The binder covers a mostly helical face of a DUF2750 domain-containing protein from Bacteroidota, where lysines and acidic residues surround a few hydrophobic side chains. It is an antibody Fv, with heavy (HC) and light (LC) chains each numbered sequentially. All structures and outcomes here are computed, not measured.

Target: MNLKEKENIIKLEPFKRYQYFIKKIADFEELWTIVNENGDYAISEVDDHSLISFWTAEEFILSNLDKGWENYRPLKICLEDLENELFKIIASENYLVNVFPINGKSGFVVSLEEFRRDLNEELDKIQ

Starting binder: VH: QVQLKESGPGLVAPSQSLSITCTVSGFSLTSYSVNWIRQPPGKGLEWLGMIKLKGTTAYNSALKSRLSITKDNSKSQVFLKMNSLQTDDTARYYCARSSIAFPGSGALDYWGQGTLVTVSA VL: DIQMTQTTSSLSASLGDRVTISCRASHDIDNYLNWYQQKPDGTLKLLIYYAEFLDSGVPSRFSGSGSGTDYSLTISNLEQEDVATYFCQQGESRPLTFGGGTKLEIK

A model of the two together, with the target as the first chain:
């Protein structure tokens, strides 16, 4: 990851980081999450909701792993696998999407439907 | 150290095709997208299209039927082809690199010097 | 397509002046607004990206601001080397579109 990109993105408010995330994954066709040793996705619980978290680069994950996540590792996901496999899991488990949590704080939390809508709109804008 | 340079025909007759080569150095075409922009004399800038890292393209819809952008990563070259030229296609043609300092910004951080193409009988 | 408007086509100012160049988008572009300098010989240089971030090597007397549809480039302490035409450009959607430019001259 470019060092200037990192400096720029950590200054953004959560919604602005969400907009950046959508634009970058639509253009570069990849994103990152965390998994355990068996490859199971890391799921956090907040109030009565289960969250899966996403980032644009491995570097943002490594600096944000909290206690309880030390046995988890970054996993790169291509956009095709997100659409063909992971969206089905998120829907069936009724997860929310926690976009770009950093510095011990939550990211911008959206429903799968909002996330898919925003991603599709961005894909249309860059064609 | 980063450089882009356009090489084109200068003068082209109406209804003919334009071919311009952008030769790049100081960066890899597998790491950066490259854009084509033109500027008619005394006028503003018009984005024509781009080619991304993996070779997919996007075009300005107003010109899409006449444009083809390709590249050769091993030669560090990007190619613009435009068909059915008319006199209002007279412009300076630039290639420019997409910045990765803020991906998705659409910023073009390095530009070639541009090459003038005149469409005249 | 998103139209970009720079209503001031030319501007004349004195050395040391503070100059502001305006840019308006036809649609909300969410800070996806970049500024370029074009010298008289036709060479282009990125100055500002994402409305406010200064590109590497650009003097700090340049700054960008704005949000939504309205954006500005400010040049403080104007110098002779700032004689150029300045373009804004939106990156929110494709095609990328540019303003008509503002030519800056020093009297």
């Amino acid at each position: 990851m470019n060092l200037k990109e990192k400096e720029n993105i950590i200054k953004l408010e959560p919604f602005k980081r969400y907009q950046y995330f959508i634009k970058k994954i639509a253009d570069f066709e990849e994103l990152w999450t965390i998994v355990n040793e068996n490859g199971d996705y890391a799921i956090s619980e907040v109030d009565d909701h289960s969250l899966i978290s996403f980032w644009t680069a491995e570097e943002f994950i490594l600096s944000n792993l909290d206690k309880g996540w030390e046995n988890y590792r970054p996993l790169k996901i291509c956009l095709e696998d997100l659409e063909n496999e992971l969206f089905k899991i998120i829907a069936s488990e009724n997860y929310l999407v926690n976009v770009f949590p950093i510095n011990g704080k939550s990211g911008f939390v959206v429903s799968l439907e909002e996330f898919r809508r925003d991603l599709n709109e961005e894909l249309d804008k860059i064609q | 150290q980063v450089q882009l340079k356009e090489s084109g025909p200068g003068l082209v007759a109406p209804s003919q095709s334009l071919s311009i080569t952008c030769t790049v150095s100081g960066f890899s075409l597998t790491s950066y997208s490259v854009n084509w922009i033109r500027q008619p004399p005394g006028k503003g800038l018009e984005w024509l299209g781009m080619i991304k890292l993996k070779g997919t393209t996007a075009y300005n819809s107003a010109l899409k039927s006449r444009l083809s952008i390709t590249k050769d990563n091993s030669k560090s070259q990007v190619f613009l082809k435009m068909n059915s030229l008319q006199t209002d296609d007279t412009a300076r043609y630039y290639c420019a690199r997409s910045s990765i300092a803020f991906p998705g910004s659409g910023a073009l951080d390095y530009w070639g010097q541009g090459t003038l193409v005149t469409v005249s009988a | 397509d998103i139209q970009m408007t720079q209503t001031t086509s030319s501007l004349s100012a004195s050395l040391g002046d503070r100059v502001t160049i305006s840019c308006r988008a036809s649609h909300d572009i969410d800070n996806y607004l970049n500024w370029y300098q074009q010298k008289p010989d036709g060479t282009l240089k990125l100055l500002i990206y994402y409305a406010e971030f200064l590109d590497s090597g650009v003097p700090s007397r340049f700054s960008g601001s704005g949000s939504g549809t309205d954006y500005s480039l400010t040049i403080s302490n104007l110098e002779q080397e700032d004689v150029a035409t300045y373009f804004c450009q939106q990156g929110e959607s494709r095609p990328l579109t540019f303003g008509g430019g503002t030519k800056l001259e020093i009297k």

Residues marked HC or LC are the binder's; all others are the target's. Initially, HC Phe102 in CDR-H3 rests against Ile9, Leu12 and Tyr20, HC Lys52 and LC Arg94 pair with Asp27, and LC Glu92 pairs with Lys23 and Lys125. Each mutant is compared with the parent, the best design so far, and is discarded unless it surpasses it.

What do HC Ala58→Gly, LC Tyr32→Phe, LC Tyr49→Leu and LC Phe53→His do together?

Result: The mutant scores far below the parent, with no reliable docking. In the parent, LC Tyr32 touches Lys23, LC Phe53 touches Asn8, and the framework residue LC Tyr49 hydrogen-bonds to Asn8. Leucine cannot make that bond, which is one possible cause.

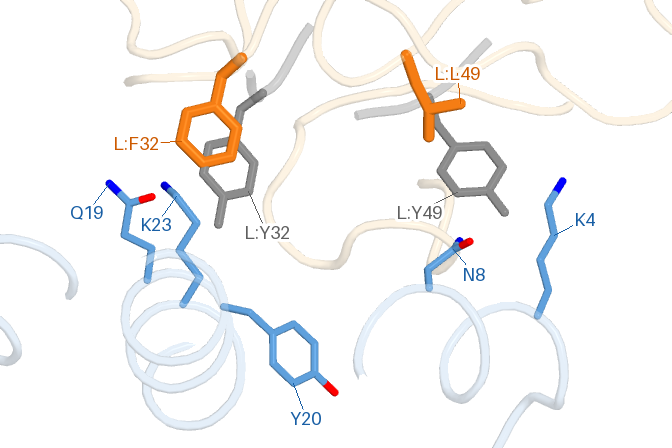
LC Tyr32→Phe and LC Tyr49→Leu near Asn8 and Lys23, with old side chains gray, new ones orange and target residues blue. Here and below, any dashes link polar atoms that lie close in one sampled model; some don't hold up in repeat predictions, and the text doesn't count them.

How does the binder fare with HC Ala101→Thr, HC Pro103→Glu, LC Tyr49→Glu and LC Tyr50→Trp?

Result: The modelled interface deteriorates sharply, and its placement is uncertain. The original residues contact Lys4, Glu5, Asn8, Leu12, Tyr20 and Lys24. Two new carboxylates may suit this partly hydrophobic patch poorly.

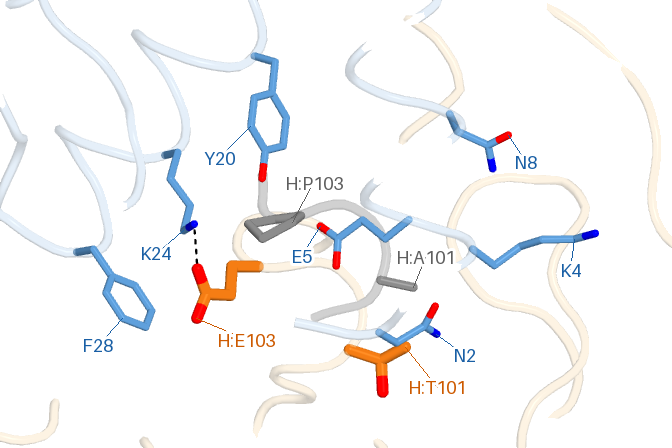
HC Pro103→Glu and HC Ala101→Thr near Lys4, Glu5, Asn8 and Tyr20.

What follows from HC Ala101→Ser with LC Tyr50→Lys?

Result: It is a much poorer predicted binder. HC Ser101 keeps alanine's contacts with Lys4 and Asn8, but LC Lys50, in CDR-L2, loses the ring's contact with Leu12. That hydrophobic loss may matter more than the salt bridges gained elsewhere with Glu30 and Lys16.

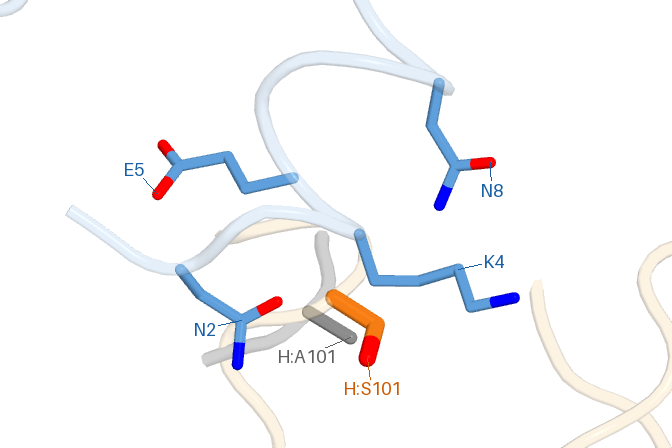
HC Ala101→Ser beside Lys4 and Asn8.

What is the effect of LC Tyr32→Trp and LC Ser93→Arg?

Result: The mutant comes out ahead in the prediction and becomes the parent. In CDR-L1, the larger ring of LC Trp32 reaches Gln19 and Tyr20 as well as Lys23, and the backbone of LC Gly91 gains a hydrogen bond to Lys23. LC Arg93 touches Lys125, as serine did. Broader packing is a plausible explanation, though either replacement could contribute.

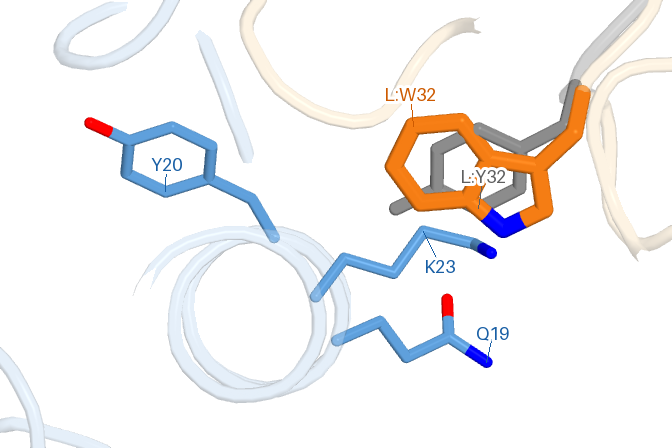
LC Tyr32→Trp beside Gln19, Tyr20 and Lys23.

What happens with LC Trp32→Tyr, LC Tyr50→Arg, LC Phe53→Met and LC Arg94→Ser?

Result: Predicted binding is far weaker, and the model finds no dependable arrangement. The replacements shrink the ring over Tyr20 and Lys23, remove aromatics near Leu12 and Asn8, and take away a positive partner of Asp27. Their effects cannot be separated.

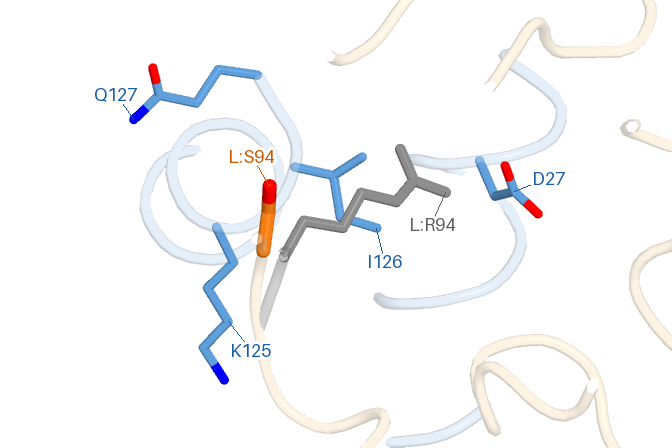
LC Arg94→Ser near Asp27, Lys125 and Ile126.

How do HC Ala58→Asn, HC Gly104→Ser, LC Asp30→Glu and LC Glu92→Asp compare with the parent?

Result: The modelled interface improves, and all four are carried forward. HC Asn58, in CDR-H2, reaches the Ile126 backbone with a hydrogen bond, while LC Arg94 loses its own. The longer LC Glu30 hydrogen-bonds to Gln19, which aspartate only grazed. LC Asp92 preserves both lysine salt bridges, and HC Ser104 brushes Tyr20 and Lys24. The added polar reach may account for the gain.

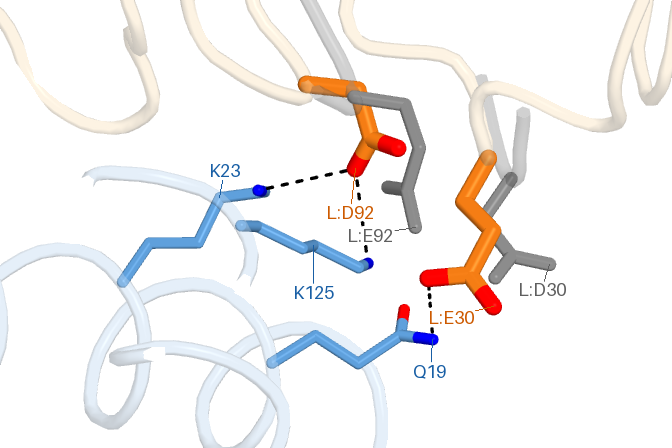
LC Glu92→Asp and LC Asp30→Glu near Gln19, Lys23 and Lys125.

What comes of HC Ser104→Asp with LC Glu52→Leu?

Result: This mutant falls far behind in the prediction. HC Asp104 touches Lys23 and Phe28 but brings its negative charge close to Asp27, while LC Leu52 gives up a salt bridge with Lys11. Both changes look electrostatically unfavorable.

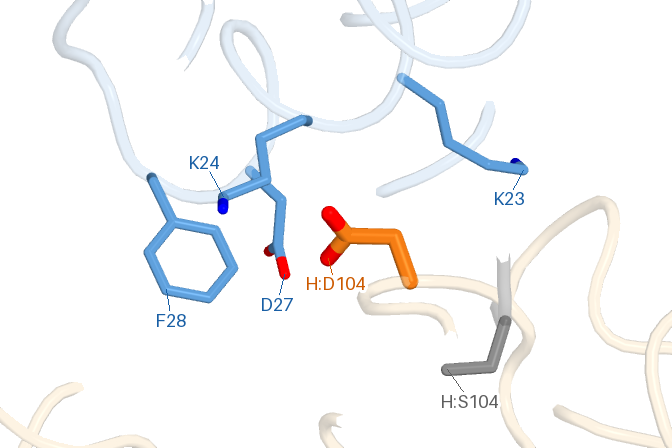
HC Ser104→Asp near Lys23, Asp27 and Phe28, with the old binder overlaid on the new pose.

Where do HC Leu53→Arg and HC Ala101→Asn leave the design?

Result: It scores far below the parent. HC Arg53 keeps leucine's contact with Phe28 and bonds to its backbone, and HC Asn101 bonds to Glu5 and Tyr20, which alanine only skimmed. However, HC Lys52 loses its salt bridge with Asp27, HC Asn58 its bond to Ile126, and HC Pro103 its contact with Tyr20. The new bonds apparently come at the expense of the existing fit.

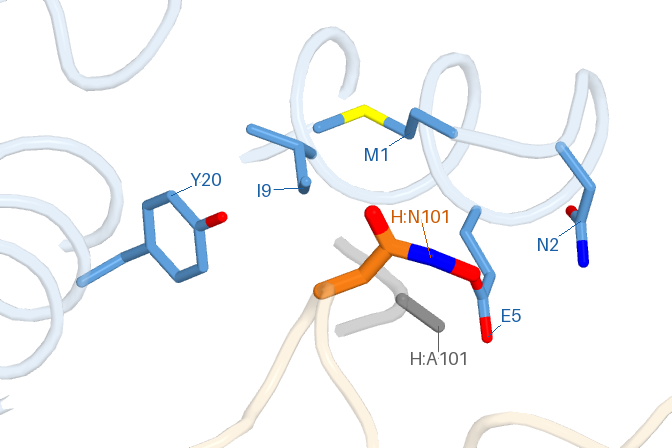
HC Ala101→Asn near Met1, Glu5 and Tyr20.

What about HC Leu53→Ser, HC Pro103→Leu, LC Arg93→Ser and LC Arg94→Lys?

Result: The mutant is predicted to bind much more weakly. LC Lys94 retains arginine's contacts, but HC Ser53 leaves Phe28, HC Leu103 loses Asn8, and LC Ser93 scarcely reaches Lys125. LC Tyr49 also loses its bond to Asn8. Thinner packing at several sites is a likely cause.

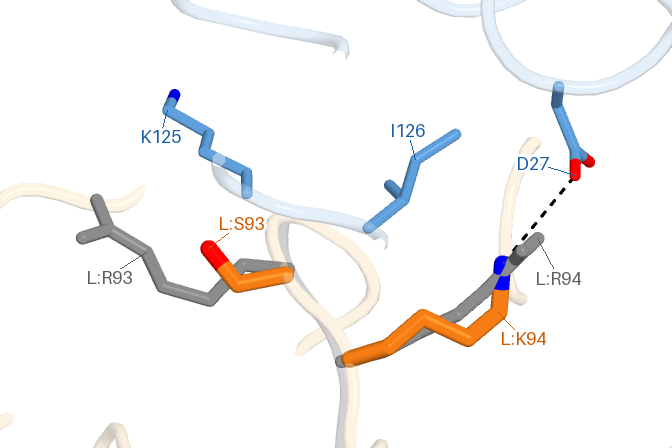
LC Arg94→Lys and LC Arg93→Ser near Asp27, Lys125 and Ile126.

How does the interface respond to HC Phe102→Tyr, HC Pro103→Glu, LC Leu54→Asp and LC Arg94→Ile?

Result: It deteriorates greatly in the model. In this parent, HC Phe102 sits among Asn8, Ile9, Leu12, Arg17, Tyr20, Phe60 and Phe100, whereas HC Tyr102 lies against Met1, Tyr20 and Lys24. A hydroxyl may be unwelcome in that largely hydrophobic pocket. HC Glu103 also approaches the like-charged Asp27, LC Ile94 cannot pair with Asp27, and LC Asp54 stays peripheral.

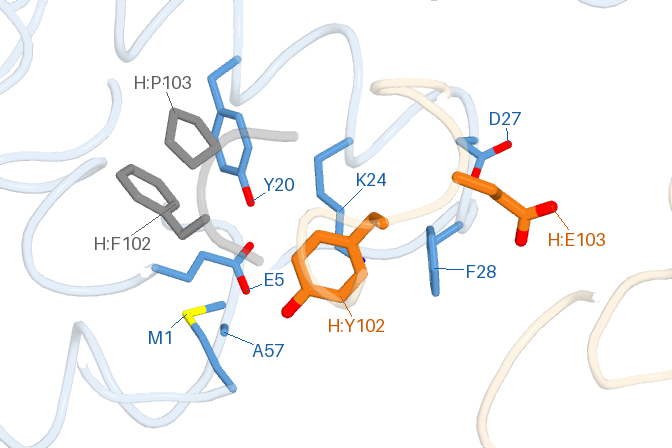
HC Phe102→Tyr and HC Pro103→Glu near Tyr20, Lys24 and Asp27, with the old binder overlaid on the new pose.

What do HC Pro103→Thr and LC Tyr50→Gln produce?

Result: The mutant is a poorer predicted binder, and its pose shifts. Both positions lose Leu12; HC Thr103 keeps only Tyr20, to which LC Gln50 hydrogen-bonds. Links to Asp27, Gln19 and Asn8 give way to others at Glu30 and Lys24. The original rings may help hold the binder in register.

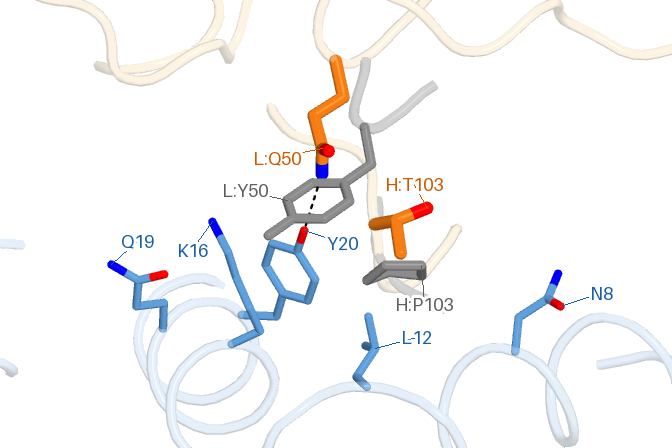
HC Pro103→Thr and LC Tyr50→Gln near Asn8, Leu12 and Tyr20.

What is the outcome of HC Tyr32→Thr with HC Lys52→Tyr?

Result: Predicted to bind more tightly, this mutant takes over as the parent. HC Tyr52 trades lysine's salt bridges with Asp27 and Glu29 for a hydrogen bond and packing against Asp27. Neither residue at HC 32, in CDR-H1, holds a lasting contact, although an indirect effect is possible. CDR-H3 loses some contact with Leu12 and Tyr20, so the contacts do not clearly explain the gain.

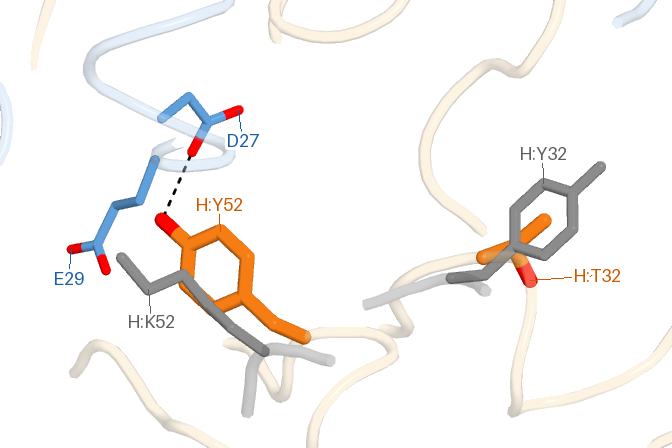
HC Lys52→Tyr and HC Tyr32→Thr, shown with Asp27 and Glu29.

How do LC Arg93→Tyr and LC Arg94→Tyr perform in CDR-L3?

Result: The mutant scores below the parent. The tyrosines keep the contacts with Lys125 and Ile126, but the salt bridge to Asp27 disappears and LC Asp92 comes close to Glu122. Removing two positive charges near these acids may outweigh relieving the repulsion between LC Arg93 and Lys125.

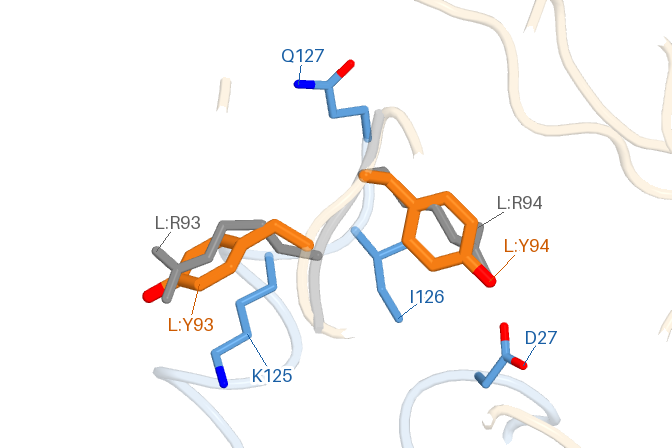
LC Arg94→Tyr and LC Arg93→Tyr near Asp27, Lys125 and Ile126.

What happens on restoring two starting residues, HC Ser104→Gly and LC Glu30→Asp?

Result: The design comes out far behind in the prediction. In this parent, HC Ser104 lies against Lys23 and hydrogen-bonds to Asp27, and LC Glu30 bonds to Gln19. The shorter replacements make only glancing contact, suggesting that at least one of those bonds matters.

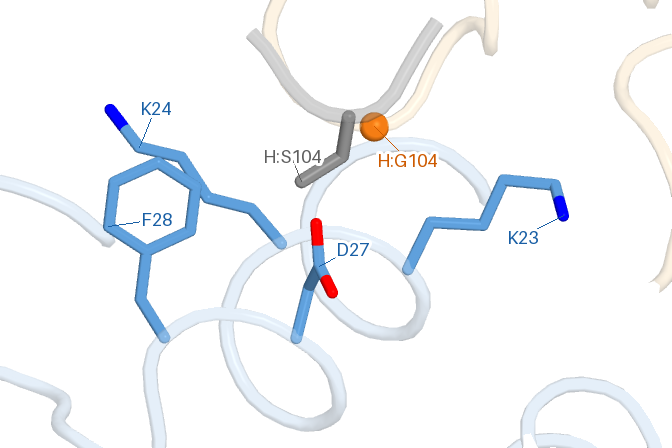
HC Ser104→Gly near Lys23 and Asp27.

What is the effect of HC Pro103→Asn with LC Arg93→Ala?

Result: The modelled interface deteriorates markedly. HC Pro103 now nestles against Glu5, Lys24 and Phe28, whereas HC Asn103 merely brushes Leu12 and Tyr20. LC Ala93 still touches Lys125, but contacts from LC Tyr49 to Asn8 and LC Phe53 to Lys11 vanish. Proline's rigidity may help set the loop's shape.

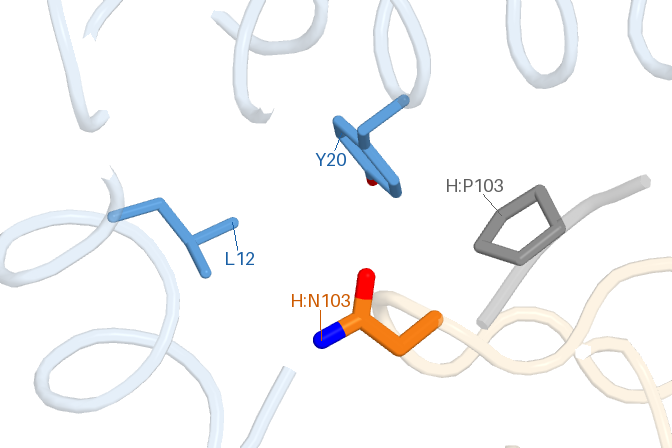
HC Pro103→Asn near Leu12 and Tyr20, with the old binder overlaid on the new pose.

How do HC Ile100→Val and LC Asn31→Asp affect the design?

Result: The mutant scores about level with the parent, which stays. HC Val100 touches Asn2 just as isoleucine does, and LC Asp31 turns a faint contact with Lys16 into a salt bridge. That charge pair may gain little once the cost of shedding water is paid.

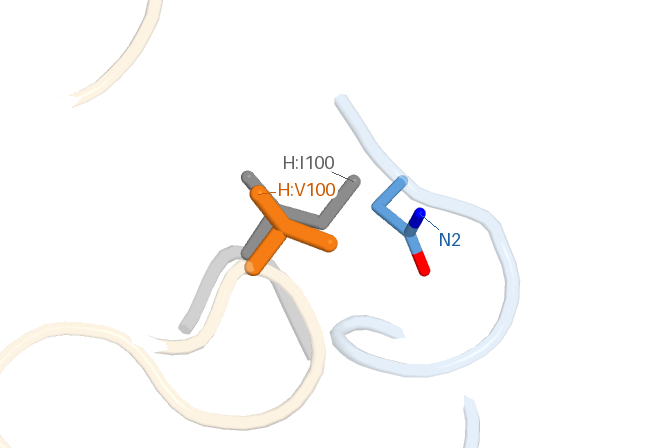
HC Ile100→Val beside Asn2.

What follows from HC Tyr52→His and LC Arg94→Ile?

Result: Predicted binding is essentially unchanged, and the parent is kept. HC His52 still hydrogen-bonds to Asp27. LC Ile94 loses the salt bridge but retains the backbone bond to Lys125 and the contact with Ile126, while the HC Ser104 backbone gains a bond to Lys23. The salt bridge thus seems dispensable here, and its loss alone probably does not explain the earlier declines.

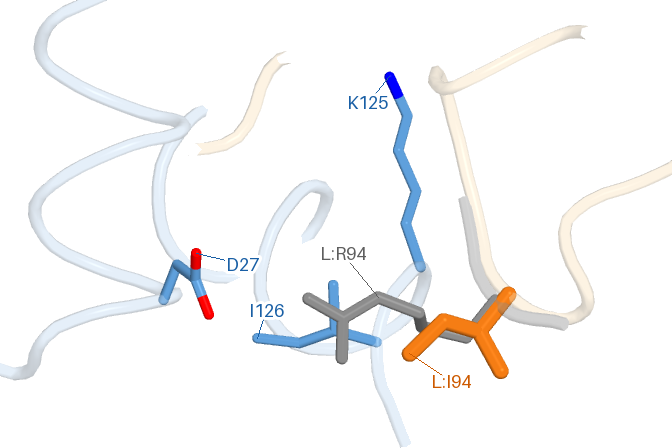
LC Arg94→Ile near Asp27, Lys125 and Ile126.

The best design overall carries HC Thr32, HC Tyr52, HC Asn58, HC Ser104, LC Glu30, LC Trp32, LC Asp92 and LC Arg93. It is a far better predicted binder than the start, with a confidently modelled interface.

Final binder: VH: QVQLKESGPGLVAPSQSLSITCTVSGFSLTSTSVNWIRQPPGKGLEWLGMIYLKGTTNYNSALKSRLSITKDNSKSQVFLKMNSLQTDDTARYYCARSSIAFPSSGALDYWGQGTLVTVSA VL: DIQMTQTTSSLSASLGDRVTISCRASHDIENWLNWYQQKPDGTLKLLIYYAEFLDSGVPSRFSGSGSGTDYSLTISNLEQEDVATYFCQQGDRRPLTFGGGTKLEIK

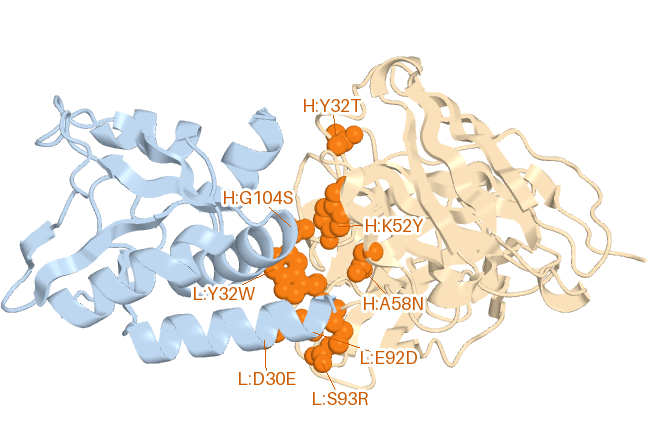
The final complex, with the target pale blue, the binder pale orange and side chains that differ from the start as orange spheres.

Although no replacement was tested alone, the predictions favor a compact, hydrophobic CDR-H3 tip: HC Ala101 by Lys4 and Asn8, HC Phe102 against Ile9 and Tyr20, and HC Pro103 against Lys24 and Phe28. Around it they favor HC Leu53 on Phe28, LC Tyr49 and LC Tyr50 at Asn8 and Leu12, and the broad LC Trp32 over Tyr20 and Lys23.

At the polar sites, neutral hydrogen-bond donors suit Asp27, namely HC Ser104 and tyrosine or histidine at HC 52. LC Glu30 has the length to reach Gln19, HC Asn58 meets the Ile126 backbone, and an acid at LC 92, beside LC Arg93, complements Lys125. LC 94 appears to need its backbone bond and nonpolar contact with Ile126 more than its charge. The predictions argue against acids near Asp27, against losing the ring at Leu12, and against trading the CDR-H3 tip's fit for extra polar bonds.